# Mutating a minibinder against a Thermoactinomyces HPr protein

The target is an HPr family phosphocarrier protein from Thermoactinomyces.

Target sequence: MKELRFQCKIPSRIPLEKMIQFVQKIDQFDSVILIQSQHTTINGRSLLGMCILATGLVNSQVTLLISGPDAQMVFEQMKDLLFEKAG

Starting minibinder: NREEEIEREAERRAREFGLGRDSDPREDLEKLFRYAERKGPAIAEDREFYYATAGLAVLNLENGPLSPEERRMYEDLLEDARRTLERLLAQ

Structure prediction before any mutation:
């Protein structure tokens, strides 16, 4: 079991097509992506969660927690798909 | 029963929202996303949004055909919306 943590920023706008691509791509992996803010944790496998993220946490600093057997691969393939580099 | 009641109500509300009426499923998802954009942070507690979202998922799952990827997406969408509605309605 591997666990990776990264600070990221939610872009000012995420198109629906990008959220669908993200959710469908993560389905290919065994690891889970959690997106954490101070008061909210969003499951990256959830389109509903990603929509709430994209509308409610715009421009927020968040932590990506990736855990699972293929966490490194998920990080490499997914980190730049929707999220901006923190800071 | 409670799950069935929520899904039945969700389907009714989705049709009133204008979803599933000869429209492309992607257009329906866009309507919901734009509604969410207009609500901003308040969307997290918006029962109408979760009802409409669950109902859209039900309509697409009932009316297929869906690719395996699409089916999983709508199944997950329905489950997430239903769970959120259950929490909001229990408050």
């Amino acid at each position: 079991m591997k666990e990776l943590r990264f600070q990221c920023k939610i872009p000012s706008r995420i198109p629906l097509e990008k959220m669908i691509q993200f959710v469908q791509k993560i389905d290919q992996f065994d690891s889970v992506i959690l997106i954490q803010s101070q008061h909210t944790t969003i499951n990256g496998r959830s389109l509903l969660g990603m929509c709430i993220l994209a509308t409610g946490l715009v421009n927020s600093q968040v932590t990506l927690l990736i855990s699972g057997p293929d966490a490194q691969m998920v990080f490499e393939q997914m980190k730049d798909l929707l999220f901006e580099k923190a800071g | 029963n409670r799950e069935e009641e929520i899904e039945r109500e969700a389907e009714r509300r989705a049709r009133e929202f204008g979803l599933g009426r000869d429209s492309d499923p992607r257009e329906d998802l866009e309507k919901l996303f734009r509604y969410a954009e207009r609500k901003g942070p308040a969307i997290a507690e918006d029962r109408e949004f979760y009802y409409a979202t669950a109902g859209l998922a039900v309509l697409n799952l009932e009316n297929g055909p869906l690719s395996p990827e699409e089916r999983r997406m709508y199944e997950d969408l329905l489950e997430d919306a239903r769970r959120t509605l259950e929490r909001l309605l229990a408050q």

All structures and binding effects here are model predictions, and experiments might show something different.

1. Is E30G/E37S/Y50K a gain-of-affinity change? In the starting binder, our first template, Glu30 rests against the target's Leu16, Glu37 grazes its Arg13 and Thr55, and Tyr50 covers its Leu48 and Ile52. No, predicted affinity falls sharply, and the mutant has no reliable bound position. Lysine is probably a poor cover for two greasy side chains, and glycine may loosen helix 2, but these effects cannot be separated.

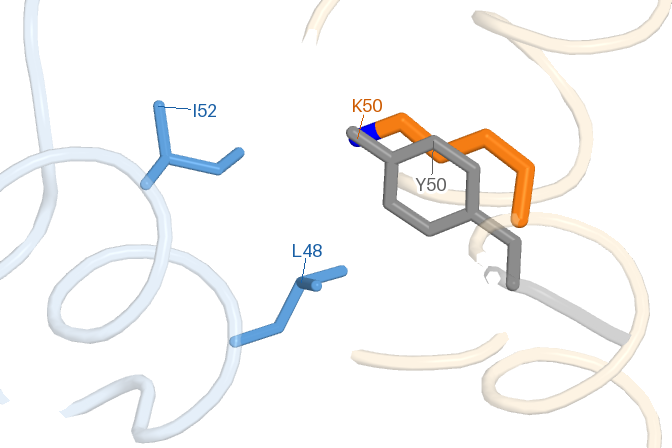
Y50K beside the target's Leu48 and Ile52, with the old side chain in gray, the new one in orange and target residues in blue. In every panel, a dashed line is a polar contact in that particular model; some don't hold up in repeat predictions, and the text doesn't count them.

2. Could F33Q/E69R/M73L give the binder a tighter hold? Phe33 lies against the target's Met19, Cys51, Ala54 and Thr55, Met73 touches its Leu47, and Glu69 has no lasting partner. No, the predicted hold is far looser, with no trustworthy docking. Losing the phenyl ring may leave that largely nonpolar patch bare when no other large side chain takes over.

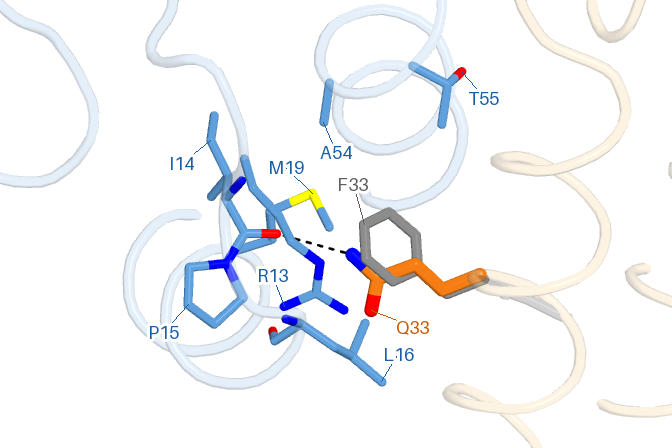
F33Q with the target's Arg13 to Leu16, Met19, Ala54 and Thr55.

3. Does E30L/F33N/F49L gain or lose affinity compared with the template? Glu30 meets the target's Leu16, Phe33 its Met19 patch and Phe49 its Leu48. It loses a great deal of predicted affinity, and its placement becomes uncertain. Two aromatic rings go at once, and a leucine at position 30 apparently cannot make up for them.

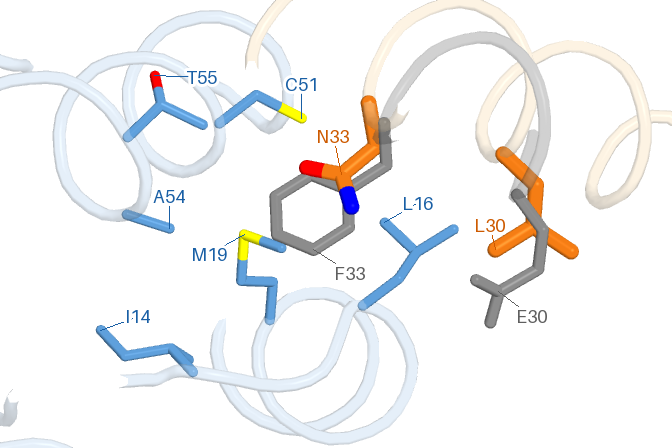
F33N and E30L near the target's Ile14, Leu16, Met19, Cys51, Ala54 and Thr55.

4. Good or bad for binding: R72H/M73Y/D76W? On helix 5, Arg72 forms a salt bridge with the target's Asp27, Met73 leans on its Leu47, and Asp76 skims its Arg45. Very bad, by prediction, and no convincing complex emerges. Histidine is shorter than arginine and mostly neutral, so it probably gives up the salt bridge, while the other two rings may crowd the interface.

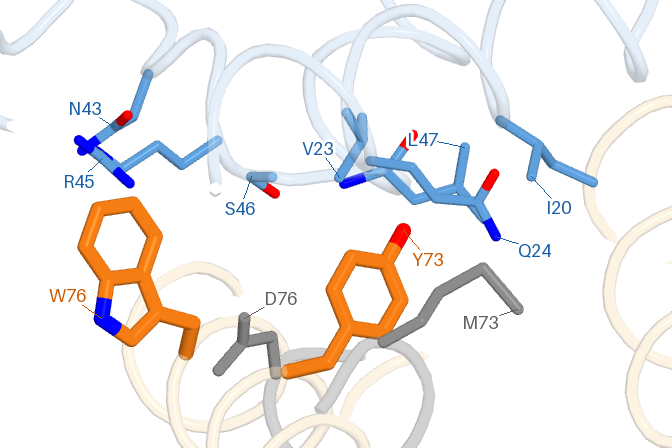
M73Y and D76W with the target's Ile20, Val23, Gln24, Asn43 and Arg45 to Leu47.

5. Does L29M/E69G/D80V leave affinity intact? Leu29 lightly brushes the target's Leu16, Ile20 and Leu47, Glu69 is free, and Asp80 hydrogen-bonds to the target's Ser46 while touching its Leu48. No, computed affinity drops steeply, leaving the binding mode unresolved. Valine's side chain cannot make that hydrogen bond, and both valine and glycine are weak helix formers, so helix 5 itself may suffer.

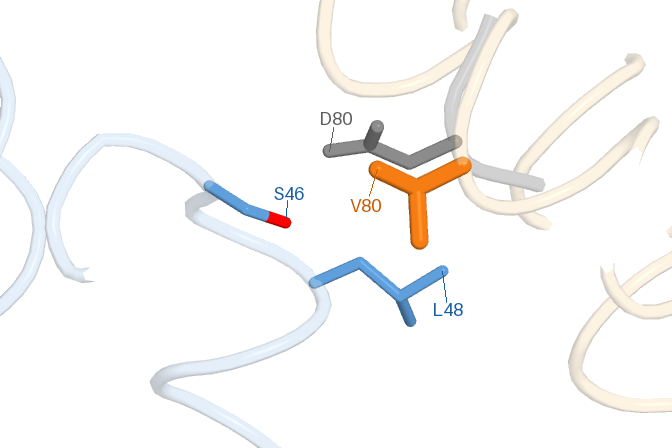
D80V beside the target's Ser46 and Leu48.

6. Is A44L/E69R/M73L a gain-of-affinity change? Neither Ala44 nor Glu69 steadily touches the target, while Met73 sits on its Leu47. Yes, predicted affinity improves, and this mutant becomes the template. Leu44 reaches the target's Ile52, Leu73 keeps the Leu47 contact, and Arg69 just grazes the target's Gln24. The gain comes despite the binder's Asp76 now lying near the like-charged Asp27 of the target. Added hydrophobic packing at position 44 is a plausible reason, though it is not tested alone. E69R/M73L also appeared in mutant 2, so that pair is tolerable in the right company.

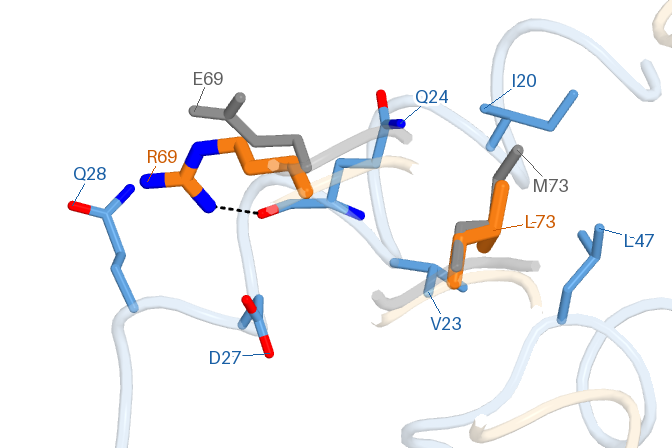
M73L and E69R with the target's Ile20, Val23, Gln24, Asp27, Gln28 and Leu47.

7. Could L29F/Y50A/L89A tighten the binder's grip? Leu29 now nestles against the target's Leu47, Tyr50 covers its Leu48 and Ile52, and Leu89 is away from the interface. No, the modelled grip is much weaker, and the binder finds no dependable position. This is another loss involving Tyr50, suggesting that its ring matters, although the other mutations could contribute.

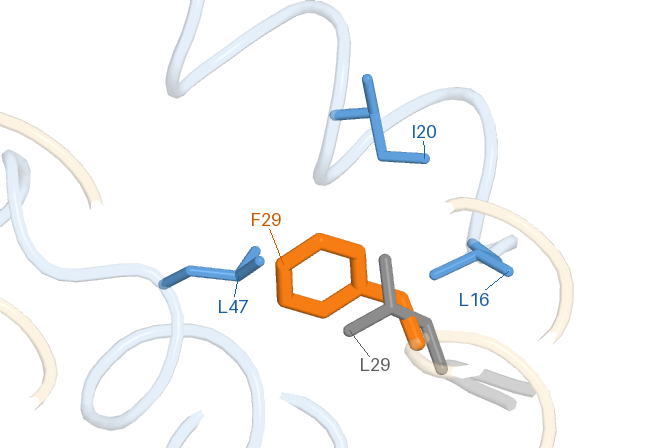
L29F near the target's Leu16, Ile20 and Leu47.

8. Does F49I/R69T/D80G gain or lose affinity? Phe49 and Asp80 both touch the target's Leu48, Asp80 also bonds to its Ser46, and Arg69 skims its Gln24. It loses heavily in the prediction, with no credible docked structure. Shrinking two side chains around the target's Leu48 may uncover it, and threonine and glycine could both destabilize helix 5.

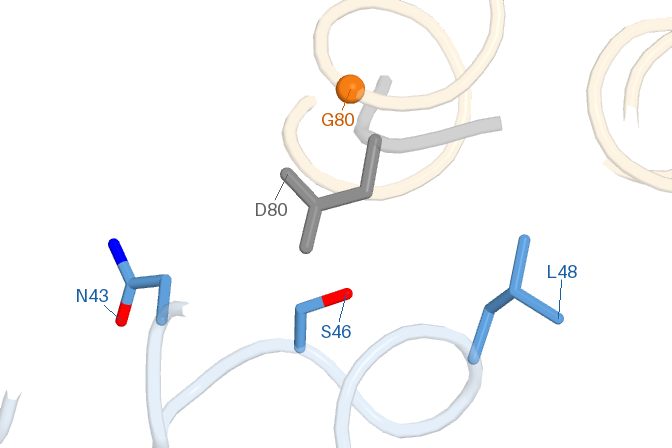
D80G with the target's Asn43, Ser46 and Leu48.

9. Good or bad for binding: E30R/I43E/D80S? Glu30 contacts the target's Leu16, Ile43 brushes its Thr55 and Gly56, and Asp80 engages its Ser46 and Leu48. Bad, by a wide predicted margin, and the complex is too uncertain to read. Serine may be too short to stand in for Asp80, and Arg30 could put positive charge near the target's Arg13, but both are conjectures.

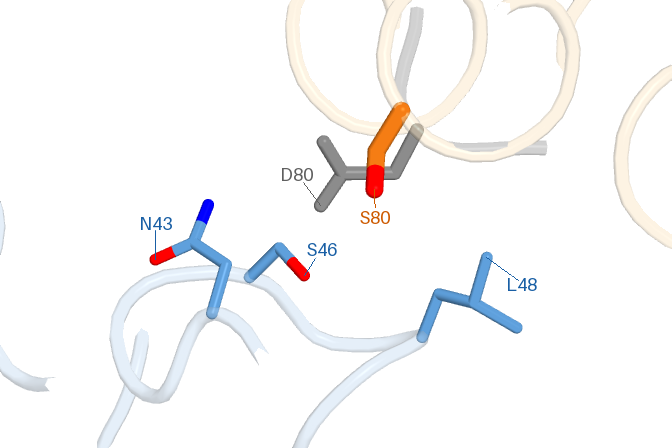
D80S, laid onto the template's pose, with the target's Asn43, Ser46 and Leu48.

10. Does A36L/L44F/R69E leave affinity intact? Ala36 sits against the target's Thr55, Leu44 against its Ile52, and Arg69 at the edge of its Gln24. No, predicted affinity drops. Leu36 adds contacts with the target's Cys51 and Ile52, and Phe44 with its Thr40 and Leu57, while Glu69 still only grazes Gln24. However, the binder's Phe33 loses the target's Ala54, and its Leu77 loses the target's Leu47. The extra bulk may prop the surfaces apart, so new contacts need not mean a better fit.

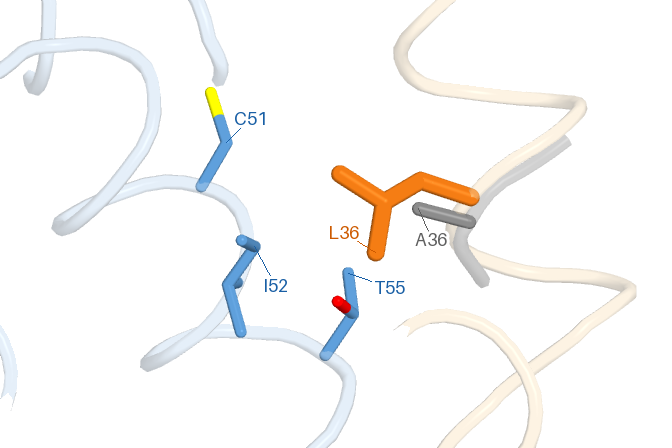
A36L with the target's Cys51, Ile52 and Thr55.

11. Is L29W/F33Q/L59F a gain-of-affinity change? Leu29 touches the target's Leu47, Phe33 spans its Leu16, Met19, Cys51, Ala54 and Thr55, and Leu59 has no steady partner. Yes, computed affinity rises, making this the new template. Trp29 takes over much of the old phenylalanine's patch, contacting the target's Pro15, Leu16, Met19, Cys51 and Thr55 and hydrogen-bonding to its Ile14 backbone. Gln33 bonds to that backbone too, and lies against the target's Arg13 and Thr55. Phe59 stays out of contact. The binder's Glu37 gains a salt bridge to Arg13, while its Arg26, Glu30 and Phe49 lose packing contacts. F33Q was part of a large loss in mutant 2, so glutamine probably suits this spot only when something else, here tryptophan, fills the hydrophobic patch.

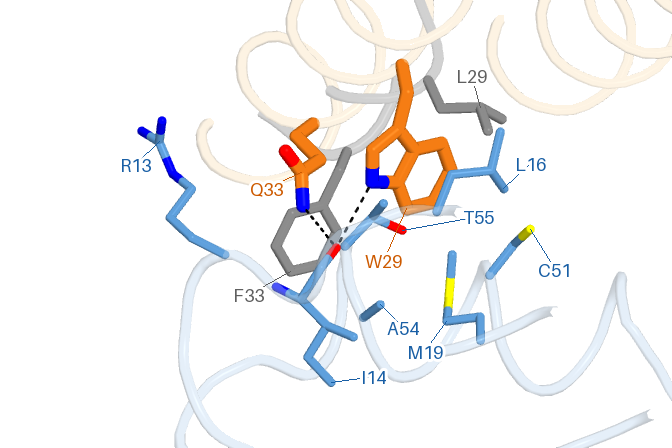
L29W and F33Q, with the old binder laid onto the new pose, near the target's Arg13, Ile14, Leu16, Met19, Cys51, Ala54 and Thr55.

12. Could W29Y/E37A/R69V give a tighter hold? Trp29 fills the target's Met19 patch, Glu37 pairs with its Arg13, and Arg69 in this template hydrogen-bonds to its Gln24 backbone. No, the expected hold is far looser, and no reliable complex forms in the model. Alanine and valine cannot make those polar contacts, and tyrosine offers less surface than tryptophan, so several supports probably weaken together.

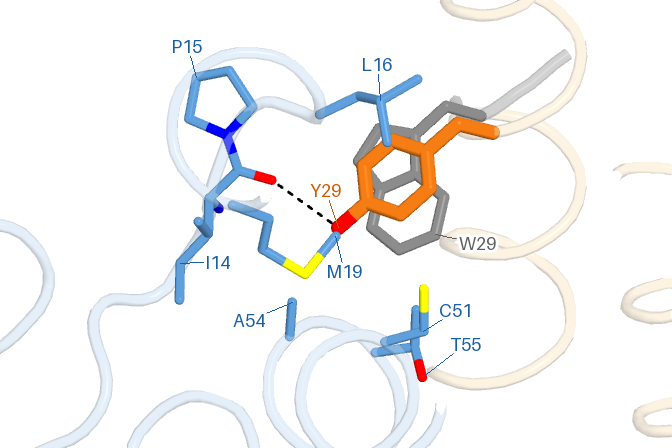
W29Y with the target's Ile14 to Leu16, Met19, Cys51, Ala54 and Thr55.

13. Does Q33D/E37Q/Y74L gain or lose affinity? Gln33 bonds to the target's Ile14 backbone, Glu37 bridges to its Arg13, and Tyr74 rests on its Ile20. It loses much of its predicted affinity, with no clear docking position. Aspartate is shorter than glutamine and cannot donate a hydrogen bond from its side chain, which may suit the target's loop poorly. The loss of Glu37's charge or Tyr74's ring could also matter.

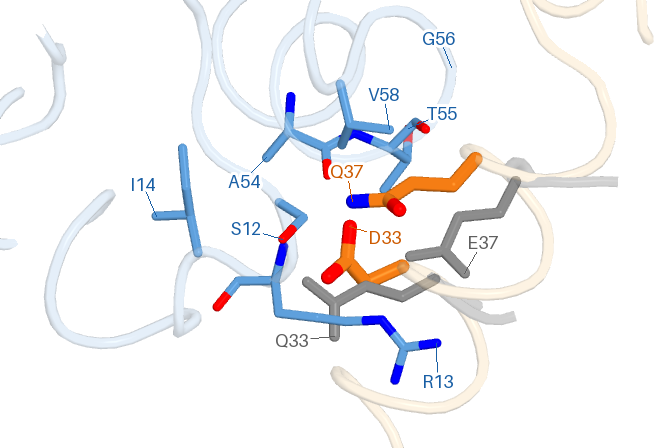
Q33D and E37Q, laid onto the template's pose, with the target's Ser12 to Ile14, Ala54 to Gly56 and Val58.

14. Good or bad for binding: R26K/G40D/L73M? Arg26 forms a salt bridge with the target's Glu17, Gly40 sits in a loop just grazing its Gly56, and Leu73 now fits against its Ile20, Val23 and Gln24. Very bad in the model, which cannot place the binder with confidence. Two of the swaps are conservative, and methionine was the original residue at 73. Perhaps the loop needs glycine's flexibility, but the contacts do not settle it.

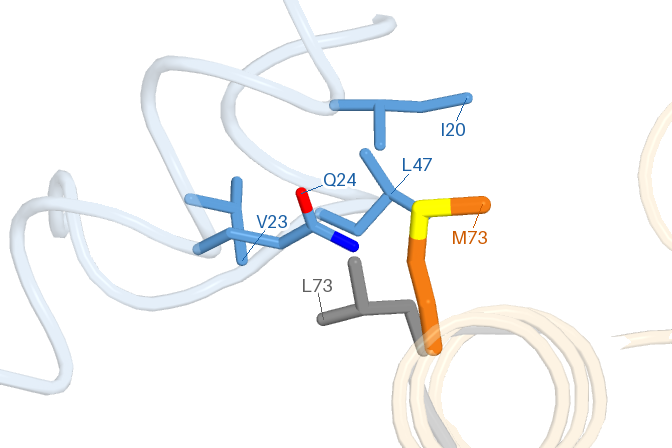
L73M with the target's Ile20, Val23, Gln24 and Leu47.

15. Does E37Q/R69K/L73I leave affinity intact? Glu37 pairs with the target's Arg13, Arg69 bonds to its Gln24 backbone, and Leu73 touches its Ile20, Val23 and Gln24. No, predicted affinity drops steeply. Gln37 merely rests on the target's Thr55, Lys69 loses the hydrogen bond, and Ile73 trades the target's Ile20 for its Leu47. The binder's Trp29 also slips off the target's Pro15, and its Gln33 off Arg13. Two polar links vanish without replacement, which likely explains why such mild-looking swaps cost so much.

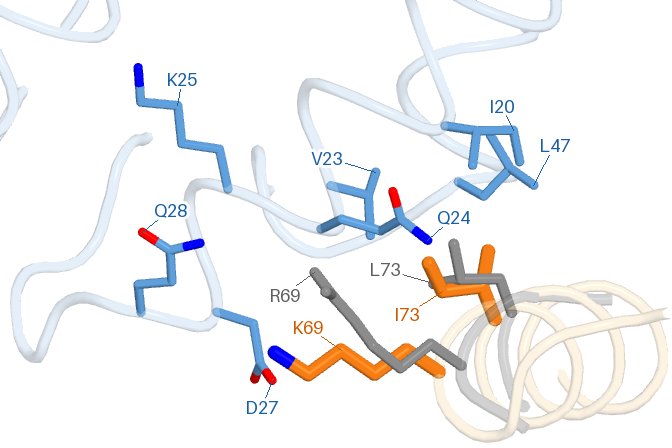
L73I and R69K with the target's Ile20, Val23 to Lys25, Asp27, Gln28 and Leu47.

16. Is Q33Y/E37S/L44E a gain-of-affinity change? Gln33 and Glu37 hold the target's loop at Arg13 and Ile14, while Leu44 contacts its His39, Thr40 and Ile52. No, modelled affinity is greatly reduced, and the binder shifts on the target. Tyr33 keeps a bond to the Ile14 backbone and reaches the target's Met19, while Trp29 loses that bond, Met19 and Pro15, suggesting that the two rings compete for one patch. Ser37 hardly reaches the target, and Glu44 retains only Ile52, a poor partner for a charge.

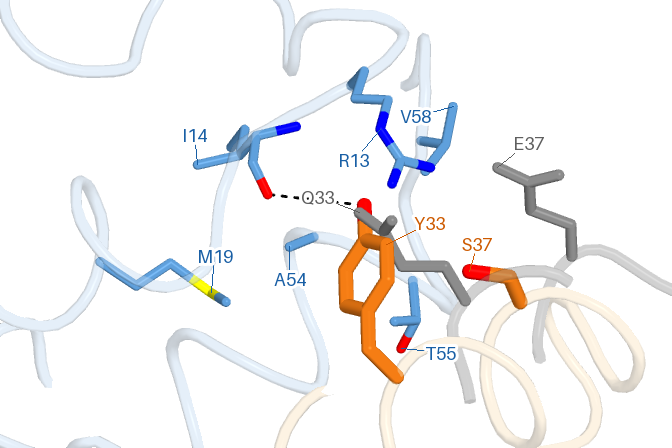
Q33Y and E37S with the target's Arg13, Ile14, Met19, Ala54, Thr55 and Val58.

17. Could E37Q/T53L/N60S tighten the hold? Glu37 bridges to the target's Arg13, Thr53 skims its Leu48, and Asn60 makes no steady contact. Yes, the predicted hold is tighter, and this mutant becomes the template. Gln37 hydrogen-bonds to the backbone of the target's Ser12 and Ala54 and lies against its Thr55 and Val58. Leu53 reaches the target's Cys51, while Ser60 stays clear. The binder's Glu30 takes over the Arg13 salt bridge, and its Pro25 and Phe49 pick up the target's Leu16 and Thr55, respectively. Since E37Q also appeared in losing mutants 13 and 15, its value seems to depend on context, perhaps on Leu53 seating the binder so that the amide can reach the backbone.

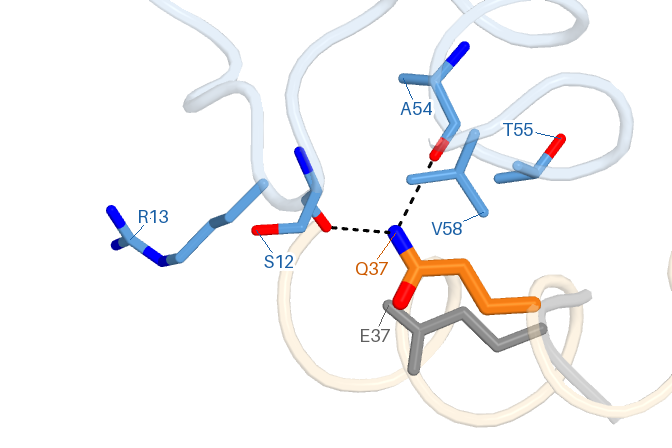
E37Q with the target's Ser12, Arg13, Ala54, Thr55 and Val58.

18. Does W29Y/L78A/D80E gain or lose affinity? Trp29 bonds to the target's Ile14 backbone and covers the patch around its Met19, Leu78 has no steady partner, and Asp80 now touches only the target's Leu48. It loses a great deal of predicted affinity. Tyr29 keeps the hydrogen bond but gives up the target's Pro15, Cys51 and Ala54. The binder's Gln33 switches its bond from Ile14 to Ala54, and Gln37 loses its own bond to Ala54. Glu80 gains a hydrogen bond to the target's Ser46, evidently not enough to compensate. Both mutants carrying W29Y fare poorly, which suggests that the patch needs tryptophan's broader ring, though neither tests it alone.

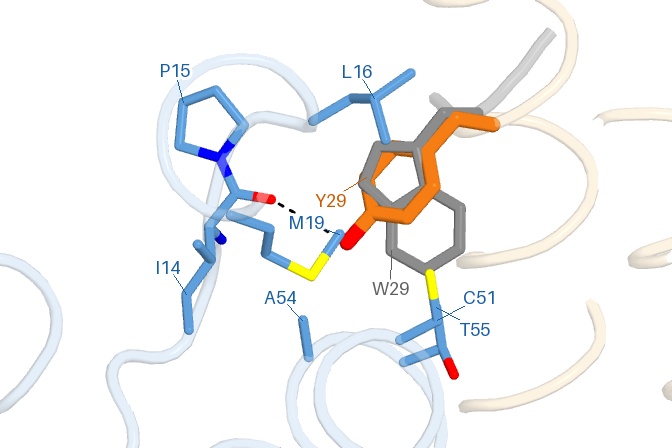
W29Y against the target's Ile14 to Leu16, Met19, Cys51, Ala54 and Thr55.

The best design is mutant 17, which carries L29W/F33Q/E37Q/A44L/T53L/L59F/N60S/E69R/M73L. It is predicted to bind far better than the starting binder, and its interface is modelled with confidence.

Final sequence: NREEEIEREAERRAREFGLGRDSDPREDWEKLQRYAQRKGPAILEDREFYYALAGLAVFSLENGPLSPRERRLYEDLLEDARRTLERLLAQ

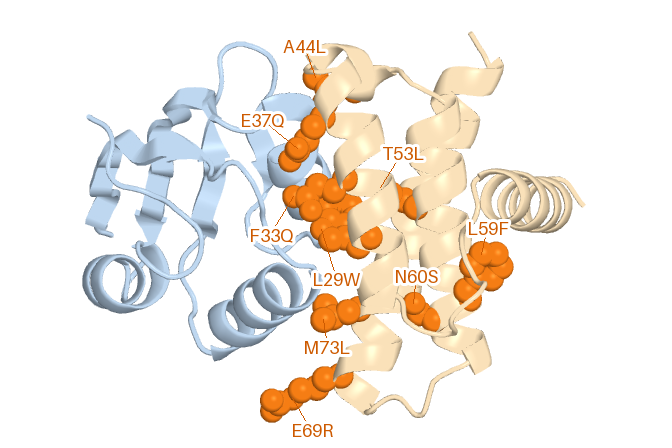
The whole final complex, with the target in pale blue, the binder in pale orange and side chains that differ from the start as orange spheres.

So what does this target want? The predictions favor one large ring on the patch formed by its Pro15, Leu16, Met19, Cys51, Ala54 and Thr55, best supplied here by the binder's Trp29, which also bonds to the target's Ile14 backbone. Alongside it, they favor glutamines at binder positions 33 and 37 to hydrogen-bond with exposed target backbone, and Glu30 to pair with the target's Arg13.

The rest of the favored interface is mostly hydrophobic. The binder's Leu44, Phe49, Tyr50, Leu53 and Leu77 cover the target's helix from Leu47 to Thr55, while its Leu73 fits against the target's Ile20, Val23 and Gln24. Small Ala36 and Asp80 are worth keeping, as every mutant replacing either fares worse.

The predictions disfavor leaving the Met19 patch bare or crowding it with a second ring, shrinking the aromatics at binder positions 49 and 50, putting a charge at 44, and dropping polar links without replacing them. Because the mutations always came in groups, these are preferences for combinations, and the same substitution can appear in both a gain and a loss.